Q: Which surface of the target does this antibody Fv cover? The target is a protein sequence from the Pseudomonas prophage PssSM-02.

Its sequence is: MSFIVINTSNNFDPIHQMEFATVDEADAHAREIVTTQPQAVVRTAQLINTYTAKVTVTSKPVQIVPDSPAS

The starting heavy chain (HC) and light chain (LC) are: VH: QVQLVQSGAEVKKPGASVKVSCKASGYTFTDSAINWVRQAPGQGLEWMGEIQTGSDFIYYDEKFQGRVTMTRDTSISTAYMELSRLRSDDTAVYYCARAIEEDAPAMDYWGQGTTVTVSS VL: DIQMTQSPSFLSASVGDRVTITCRASQSVYTFLAWYQQKPEKAPKRLIYKASTLSSGVPSRFSGSGSGTEFTLTISSLQPEDFATYYCQQYFFYPLTFGQGTKLEIK

In silico complex, binder last:
């Protein structure tokens, strides 16, 4: 389980680079942020899924168009 | 090529104000924050504050609260720092420095510095 | 405010030496620690961020380590262009704070 802290008032808060194992840890950090930045709006959230993709690219030679449609 | 180009040196009297500009190029200005850092002669680096260029976020070190104003003009990719009620111990080189979200708020590129001299 | 203390304040070394500079934070800053190099009359240049990640274009003889309250910058084989003043900086807590600097001089 991973929890995060979102400082909606500061996109550059390094807290956005952290994940916490418990909600108590996330809550403690959120409280500390608002203590030093009293105008900040801070949220905690639980991460549900991580999504990754594998992409396969295929190619074919361009085929010569056999015939034009007759008029 | 990320580049921050600052305005030229200033000589001021005590009680005056100074406004230093920092023009950015080579990247999307609004994806960043601009930090202001000063260095008195023979001394270390002193962080003054941060202005984010794509939001309303500004943070001033309490040592400068009430005397410093940081602004930006996104139409010309320029950040400004104004320091008022100058005194002799404000004599320093003033730097702007960029932070981007992935390194934030660590400063990756710095301007060349602007020397501000405050003397009677 | 987080106080950053560098050690030593001055270091004299010869080309080819291994040098280590330490930085101690007054409380945990996790890995949010950067190192800067500043040559006389020049702007600082970032060497390392996130405690151990080398900035683009920085020679591999520079390395950083540590987390929490104690961090090191190591230069594995000192070169003539490495004589400069080095600063650590935490960037986890506002206000951001620098160490007092370490001046590295040629012996």
């Amino acid at each position: 389980m991973s929890f995060i802290v979102i400082n909606t008032s500061n996109n550059f808060d390094p807290i956005h680079q952290m994940e916490f194992a418990t909600v108590d840890e996330a809550d403690a950090h959120a409280r500390e942020i608002v203590t030093t930045q009293p105008q900040a709006v801070v949220r905690t959230a639980q991460l549900i899924n991580t999504y990754t993709a594998k992409v396969t690219v295929t190619s074919k030679p361009v085929q010569i168009v056999p015939d034009s449609p007759a008029s | 090529q990320v580049q921050l180009v600052q305005s030229g040196a200033e000589v001021k009297k005590p009680g005056a104000s100074v406004k230093v500009s920092c023009k950015a190029s080579g990247y999307t200005f609004t994806d960043s924050a601009i930090n202001w850092v000063r260095q008195a002669p023979g001394q270390g680096l002193e962080w003054m504050g941060e202005i984010q260029t794509g939001s309303d976020f500004i943070y001033y070190d309490e040592k400068f609260q009430g005397r410093v104003t940081m602004t930006r003009d996104t139409s010309i990719s320029t950040a400004y720092m104004e320091l008022s009620r100058l005194r002799s111990d404000d004599t320093a080189v003033y730097y702007c420095a960029r932070a981007i979200e992935e390194d934030a708020p660590a400063m990756d590129y710095w301007g060349q510095g602007t020397t501000v001299t405050v003397s009677s | 405010d987080i106080q950053m203390t560098q050690s030593p304040s001055f270091l004299s070394a010869s080309v080819g030496d291994r040098v280590t500079i330490t930085c101690r934070a007054s409380q945990s800053v996790y890995t949010f620690l950067a190192w800067y190099q500043q040559k006389p009359e020049k702007a600082p240049k970032r060497l390392i961020y996130k405690a151990s990640t080398l900035s683009s274009g920085v020679p591999s003889r520079f390395s950083g380590s540590g987390s929490g309250t104690e961090f090191t910058l190591t230069i594995s084989s000192l070169q003539p262009e490495d004589f400069a003043t080095y600063y650590c900086q935490q960037y986890f807590f506002y206000p951001l704070t620098f160490g007092q600097g370490t001046k590295l001089e040629i012996k």

A: The Fv covers a loop and the helical stretches beside it. The HC sits over target Asn10, Phe12 and Gln37 and reaches Pro14. The LC covers target Pro14, Ile15, Gln17, Met18, His29 and Glu32, and also reaches Asn10. All structures and binding outcomes here come from computation, not experiment. Binder residues carry an HC or LC label, and numbering runs sequentially along each chain.

Q: The first step is HC Ala99→Met, in CDR-H3, where the alanine only grazes target Phe12. How would it change engagement with the target?

A: Predicted engagement is about unchanged, so the starting Fv remains the working design. Methionine also just grazes Phe12, while HC Ala104 shifts from target Phe12 to Gln17. The extra length apparently finds little to hold.

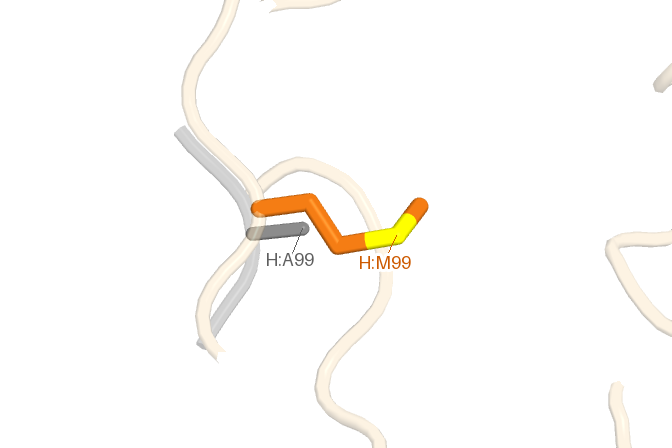
HC Ala99→Met, with the old side chain gray and the new one orange; target residues, blue in these close-ups, are too distant to appear here. In every panel, a dashed line is a polar contact in that particular model; the text goes by what most predictions agree on, which may be fewer bonds.

Q: LC Phe32, in CDR-L1, rests against target Pro14, Gln17 and Met18. Does LC Phe32→Thr leave modelled binding better or worse than in the working design?

A: Worse, by prediction, so phenylalanine stays. The variant has no reliable modelled pose, but a small, polar threonine probably cannot cover the largely nonpolar patch that the ring spans.

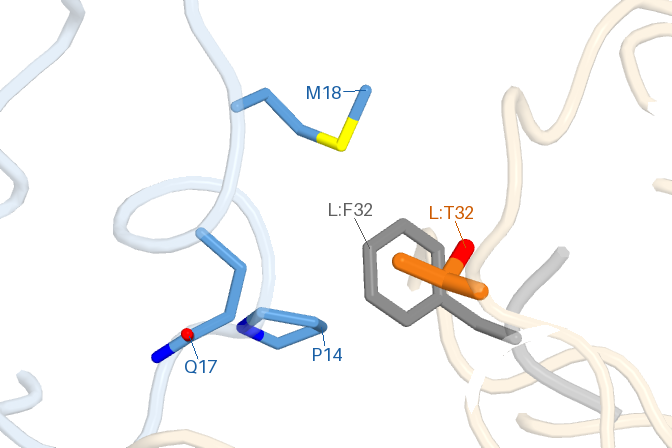
LC Phe32→Thr with target Pro14, Gln17 and Met18.

Q: HC Phe57, in CDR-H2, lies against target Asn10. Is the HC Phe57→Leu variant expected to bind less well?

A: Yes, weaker binding is predicted, and the swap is dropped. Leucine's placement is uncertain, so contacts cannot explain the result. It may fit this surface less well than a flat ring.

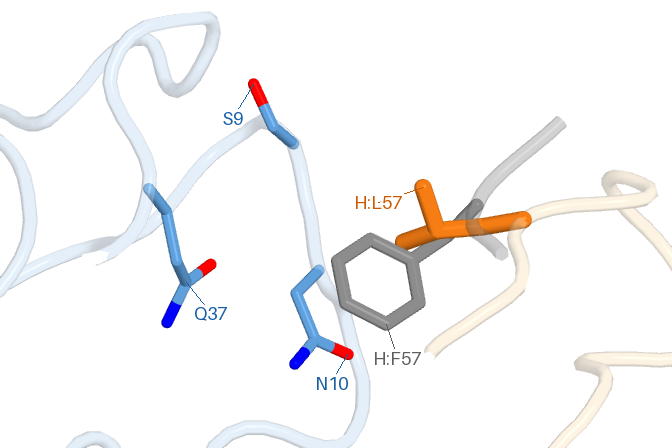
HC Phe57→Leu with target Ser9, Asn10 and Gln37.

Q: LC Tyr94, in CDR-L3, hydrogen-bonds to target Asn10. Can you help me understand how LC Tyr94→Asp affects recognition?

A: Modelled recognition looks essentially the same, and tyrosine is kept. Aspartate gives up the hydrogen bond and only brushes target Thr36 and Gln37. LC Phe92 loses target Pro14, but LC Phe93 gains target Ile33 and Thr36, which may offset the losses.

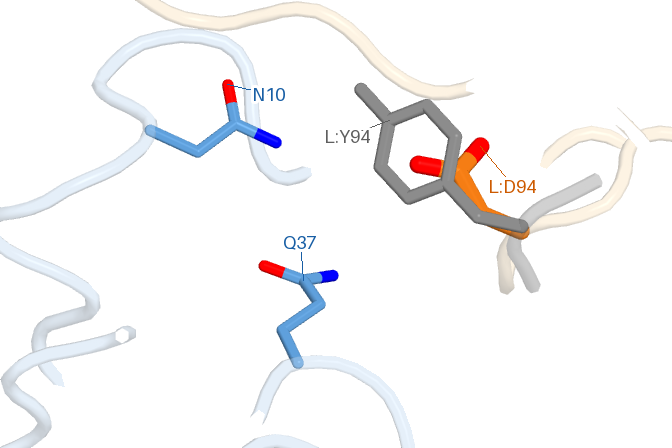
LC Tyr94→Asp with target Asn10 and Gln37.

Q: LC Phe92, also in CDR-L3, nestles against target Pro14, Ile15 and Met18. What does LC Phe92→Ile do to the interaction?

A: It loosens the predicted interaction and is set aside. No dependable pose emerges. Since isoleucine is also hydrophobic, the ring's breadth and reach probably matter on this patch.

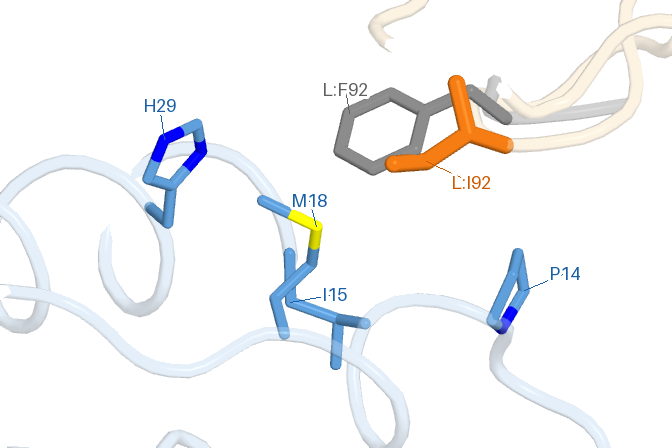
LC Phe92→Ile with target Pro14, Ile15, Met18 and His29.

Q: LC Gln27, in CDR-L1, scarcely reaches target Glu32. Is LC Gln27→Arg tolerated without loss of computed affinity?

A: Yes, and predicted affinity even improves, so the swap enters the working design. Arginine forms a salt bridge with target Glu32. Its length and positive charge likely turn a marginal contact into a useful one.

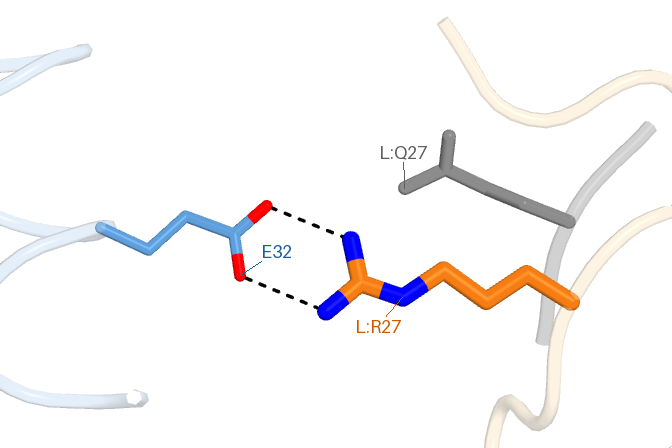
LC Gln27→Arg with target Glu32.

Q: In this working design, HC Phe57 touches target Asn10 and Gln37. How would HC Phe57→Glu change engagement?

A: It weakens computed engagement, so phenylalanine remains. With no trustworthy pose, the reason is tentative: glutamate removes the ring and brings a charge that is costly to shield from water, near target residues that offer no opposite charge.

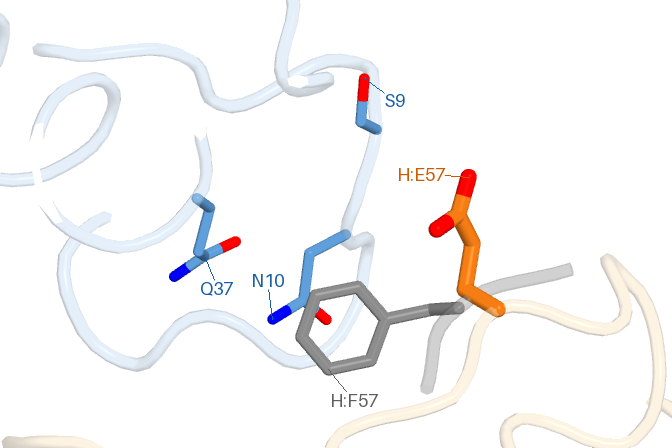
HC Phe57→Glu with target Ser9, Asn10 and Gln37.

Q: Take the same ring, against target Asn10 and Gln37. Is modelled binding better or worse with HC Phe57→Arg?

A: Neither; predicted binding looks about equal, and the working design stands. Arginine lies against target Ser9 and hydrogen-bonds to its backbone. Elsewhere, HC Glu101 gains target Asn11 and LC Phe92 loses target His29. The new contacts with the loop may make up for the missing ring.

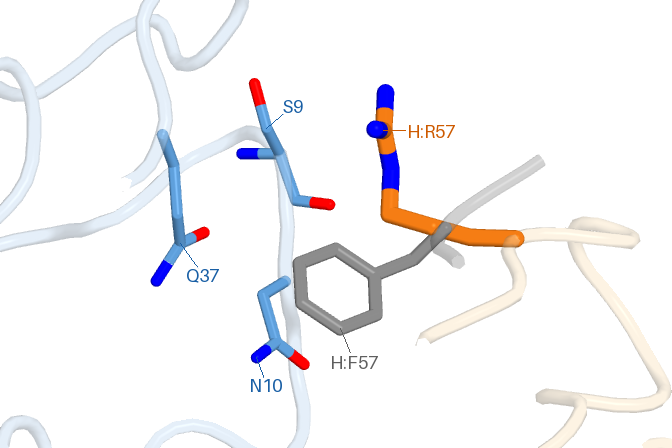
HC Phe57→Arg with target Ser9, Asn10 and Gln37.

Q: HC Asp31, in CDR-H1, makes only glancing contact with target Phe12. Is weaker binding predicted for HC Asp31→Trp?

A: No, comparable binding is expected, and the swap is not taken up. Even tryptophan only skims Phe12, which suggests that this position is too peripheral for added bulk to help.

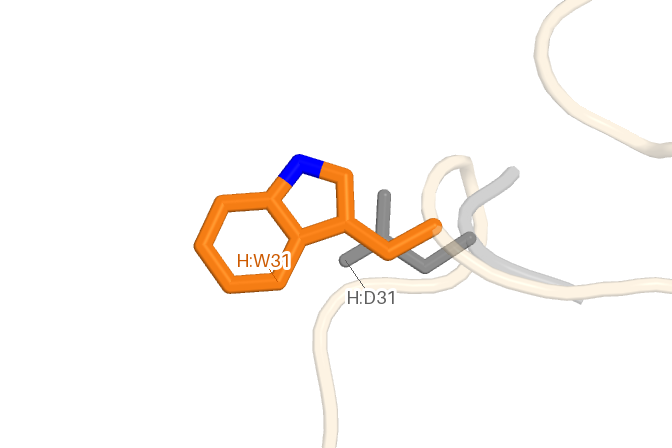
HC Asp31→Trp, with no target residue near enough to be drawn.

Q: The next step repeats HC Phe57→Leu, now with LC Arg27 present and the ring touching target Asn10 and Gln37. What is the effect on recognition?

A: Predicted recognition suffers again, so phenylalanine is retained. This time leucine settles against target Ser9 and Asn10 but not Gln37, which gains a hydrogen bond from HC Tyr59. That bond apparently does not repay the loss of the ring's packing.

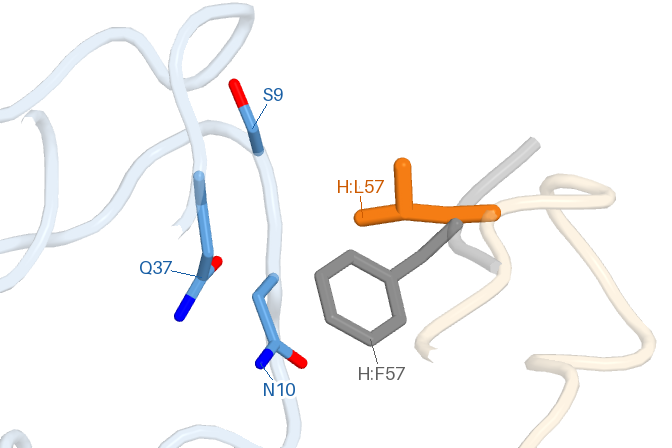
HC Phe57→Leu beside target Ser9, Asn10 and Gln37.

Q: LC Tyr30, in CDR-L1, leans on target Met18 and His29 and hydrogen-bonds to that histidine. Say what LC Tyr30→Arg does to the interaction.

A: The modelled interaction loosens, and tyrosine stays. Arginine keeps the Met18 contact but loses both the packing and the hydrogen bond with His29. A ring tipped with a hydroxyl seems better suited to providing them together.

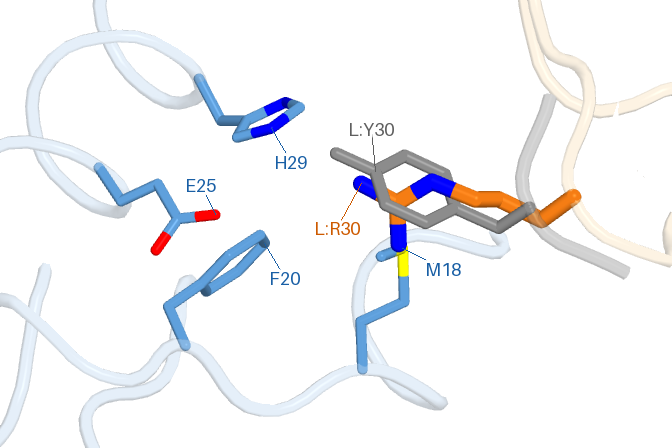
LC Tyr30→Arg with target Met18, Phe20, Glu25 and His29.

Q: HC Gln52, in CDR-H2, hydrogen-bonds to target Asn10 and sits against Phe12. Is HC Gln52→Trp tolerated without losing computed affinity?

A: No, predicted affinity falls, and the swap is discarded. The variant cannot be placed with confidence. One plausible reason is that the large, rigid indole crowds the target loop.

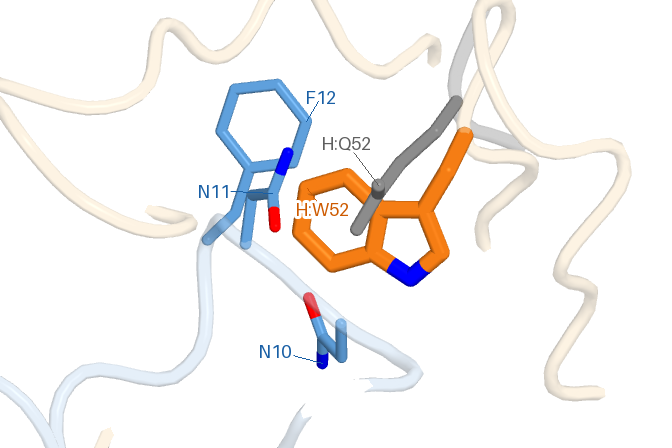
HC Gln52→Trp with target Asn10, Asn11 and Phe12.

Q: HC Tyr59, further along CDR-H2, rests on target Gln37. How would HC Tyr59→Leu alter engagement?

A: It strengthens predicted engagement and joins LC Arg27 in the working design. Leucine rests on the same Gln37, so the contacts do not explain the gain. A smaller side chain may simply fit more comfortably.

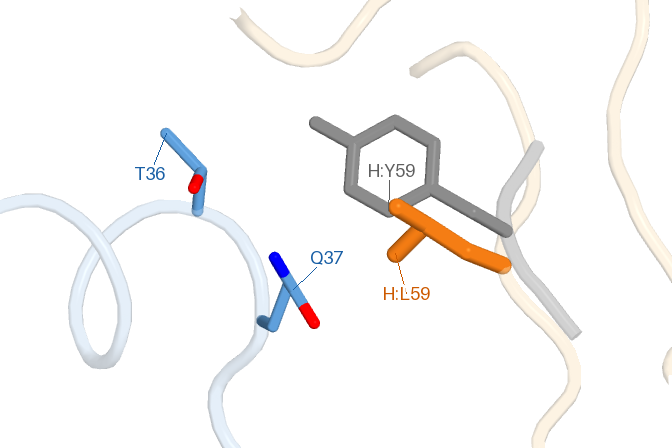
HC Tyr59→Leu with target Thr36 and Gln37.

Q: HC Pro105, in CDR-H3, meets target Pro14. Tell me whether HC Pro105→His makes predicted binding better or worse.

A: Neither; computed binding is about level, so proline is kept. Histidine touches target Phe12 as well as Pro14, HC Glu101 gains target Asn11, and HC Ala104 gains target Pro14. However, HC Leu59 loses target Gln37, so the gains may be offset there.

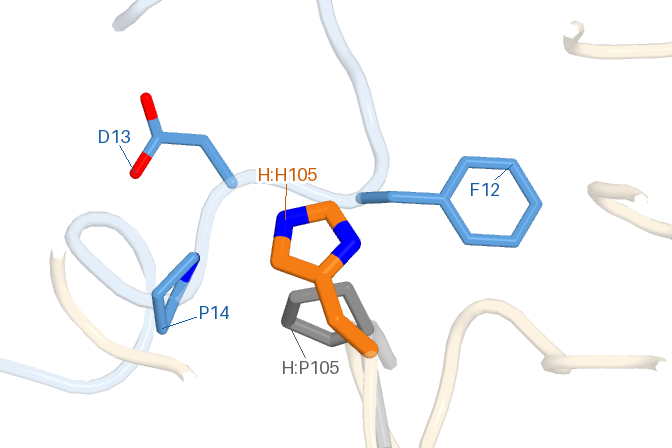
HC Pro105→His with target Phe12, Asp13 and Pro14.

Q: HC Phe57 still lies against target Asn10 and Gln37. Is poorer binding expected from HC Phe57→Gln?

A: No, similar binding is predicted, and the working design is unchanged. Glutamine contacts target Ser9, while HC Gln52 adds packing with target Asn10 and hydrogen bonds to the target backbone at Ser9 and Asn11. These may compensate for the ring. The contrast with glutamate hints that negative charge is unwelcome, though those swaps sit in different working designs.

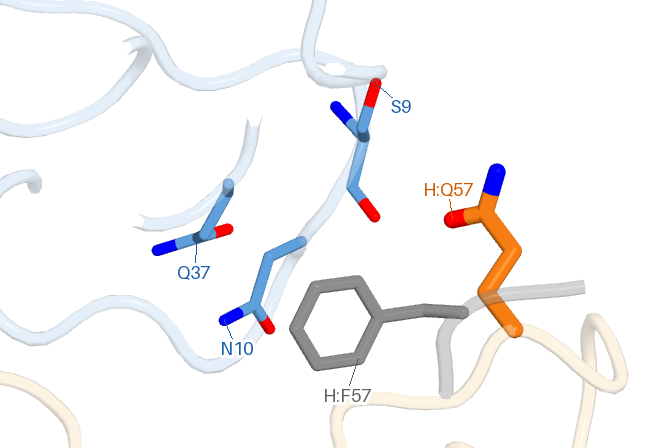
HC Phe57→Gln with target Ser9, Asn10 and Gln37.

Q: LC Phe92 now spans target Pro14, Ile15, Met18 and His29. What does LC Phe92→Pro do to the interaction?

A: It greatly loosens the predicted interaction, so phenylalanine stays. There is no reliable pose to inspect. Like isoleucine, proline removes the aromatic ring, and its constrained backbone may also distort CDR-L3, which could account for the larger loss.

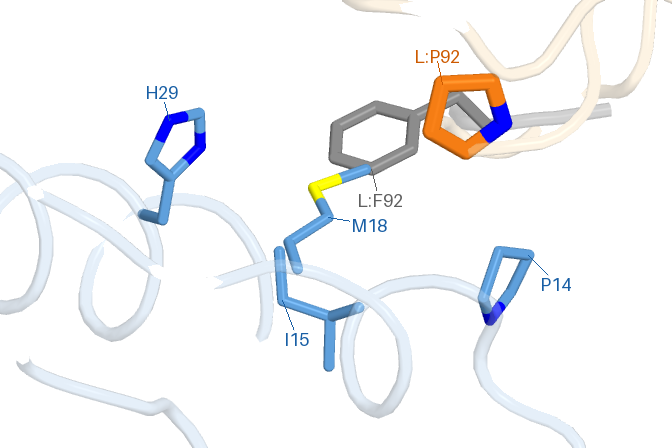
LC Phe92→Pro with target Pro14, Ile15, Met18 and His29.

Q: Its neighbour LC Tyr91 only brushes target Pro14. Is LC Tyr91→Phe tolerated?

A: Yes, with predicted affinity about unchanged, though it is not carried forward. Phenylalanine brushes Pro14 just as lightly, and LC Phe93 picks up target His29. The hydroxyl appears to contribute little.

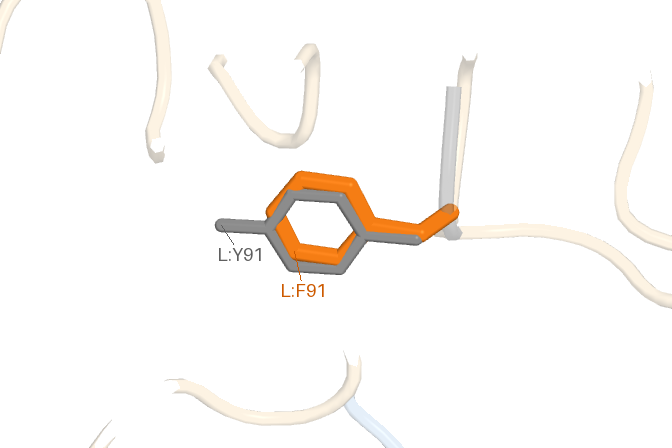
LC Tyr91→Phe, with no target residue close enough to appear.

Q: HC Gln52 has its hydrogen bond to target Asn10 and its contact with Phe12. How does HC Gln52→Leu affect recognition?

A: Modelled recognition improves, and the working design takes the swap. Leucine gives up the hydrogen bond but fits against both Asn10 and Phe12, while HC Phe57 gains target Ala40. A medium-sized nonpolar side chain probably suits the target's aromatic ring without the crowding suspected for tryptophan.

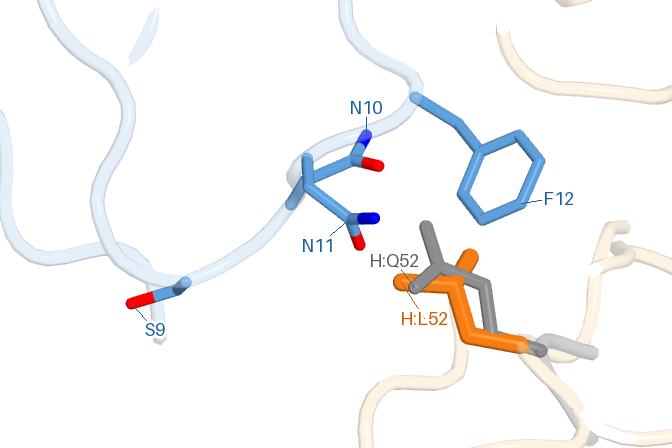
HC Gln52→Leu with target Ser9, Asn10, Asn11 and Phe12.

Q: Which design comes out best overall?

A: The one carrying HC Gln52→Leu/HC Tyr59→Leu/LC Gln27→Arg. It is predicted to bind far better than the start, with moderate confidence in the modelled interface.

Its sequences are: VH: QVQLVQSGAEVKKPGASVKVSCKASGYTFTDSAINWVRQAPGQGLEWMGEILTGSDFILYDEKFQGRVTMTRDTSISTAYMELSRLRSDDTAVYYCARAIEEDAPAMDYWGQGTTVTVSS VL: DIQMTQSPSFLSASVGDRVTITCRASRSVYTFLAWYQQKPEKAPKRLIYKASTLSSGVPSRFSGSGSGTEFTLTISSLQPEDFATYYCQQYFFYPLTFGQGTKLEIK

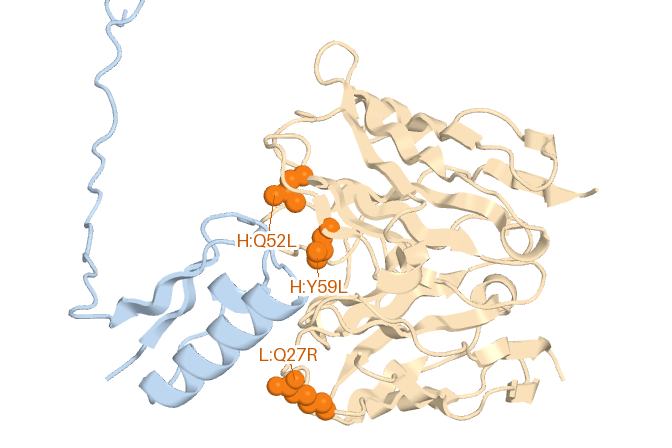
The whole final complex, with the target pale blue, the binder pale orange and the side chains that differ from the start as orange spheres.

Q: What does this target want from a binder?

A: Over the patch formed by target Pro14, Ile15, Met18 and His29, the predictions favor aromatic rings at LC Tyr30, LC Phe32 and LC Phe92. Beside it, they favor a long, positive side chain, LC Arg27, paired with target Glu32. LC Lys50 hydrogen-bonds to target Gln17, though no swap tests its importance.

Against target Asn10, Phe12 and Gln37, they favor medium-sized nonpolar side chains at HC Leu52 and HC Leu59. Nearby, HC Phe57 spreads across target Ser9, Asn10, Gln37, Gln39 and Ala40, and the backbone of HC Ile58 hydrogen-bonds to Gln39. The ring at HC position 57 is not the only option, since arginine and glutamine roughly match it in earlier working designs.

The predictions argue against leucine or glutamate at HC position 57, tryptophan at HC position 52, arginine at LC position 30, threonine at LC position 32, and isoleucine or especially proline at LC position 92. Extra bulk at HC positions 31 and 99 brings no evident benefit. Overall, they favor broad rings over the nonpolar patch, compact packing against the target's loops, and a positive charge within reach of its Glu32.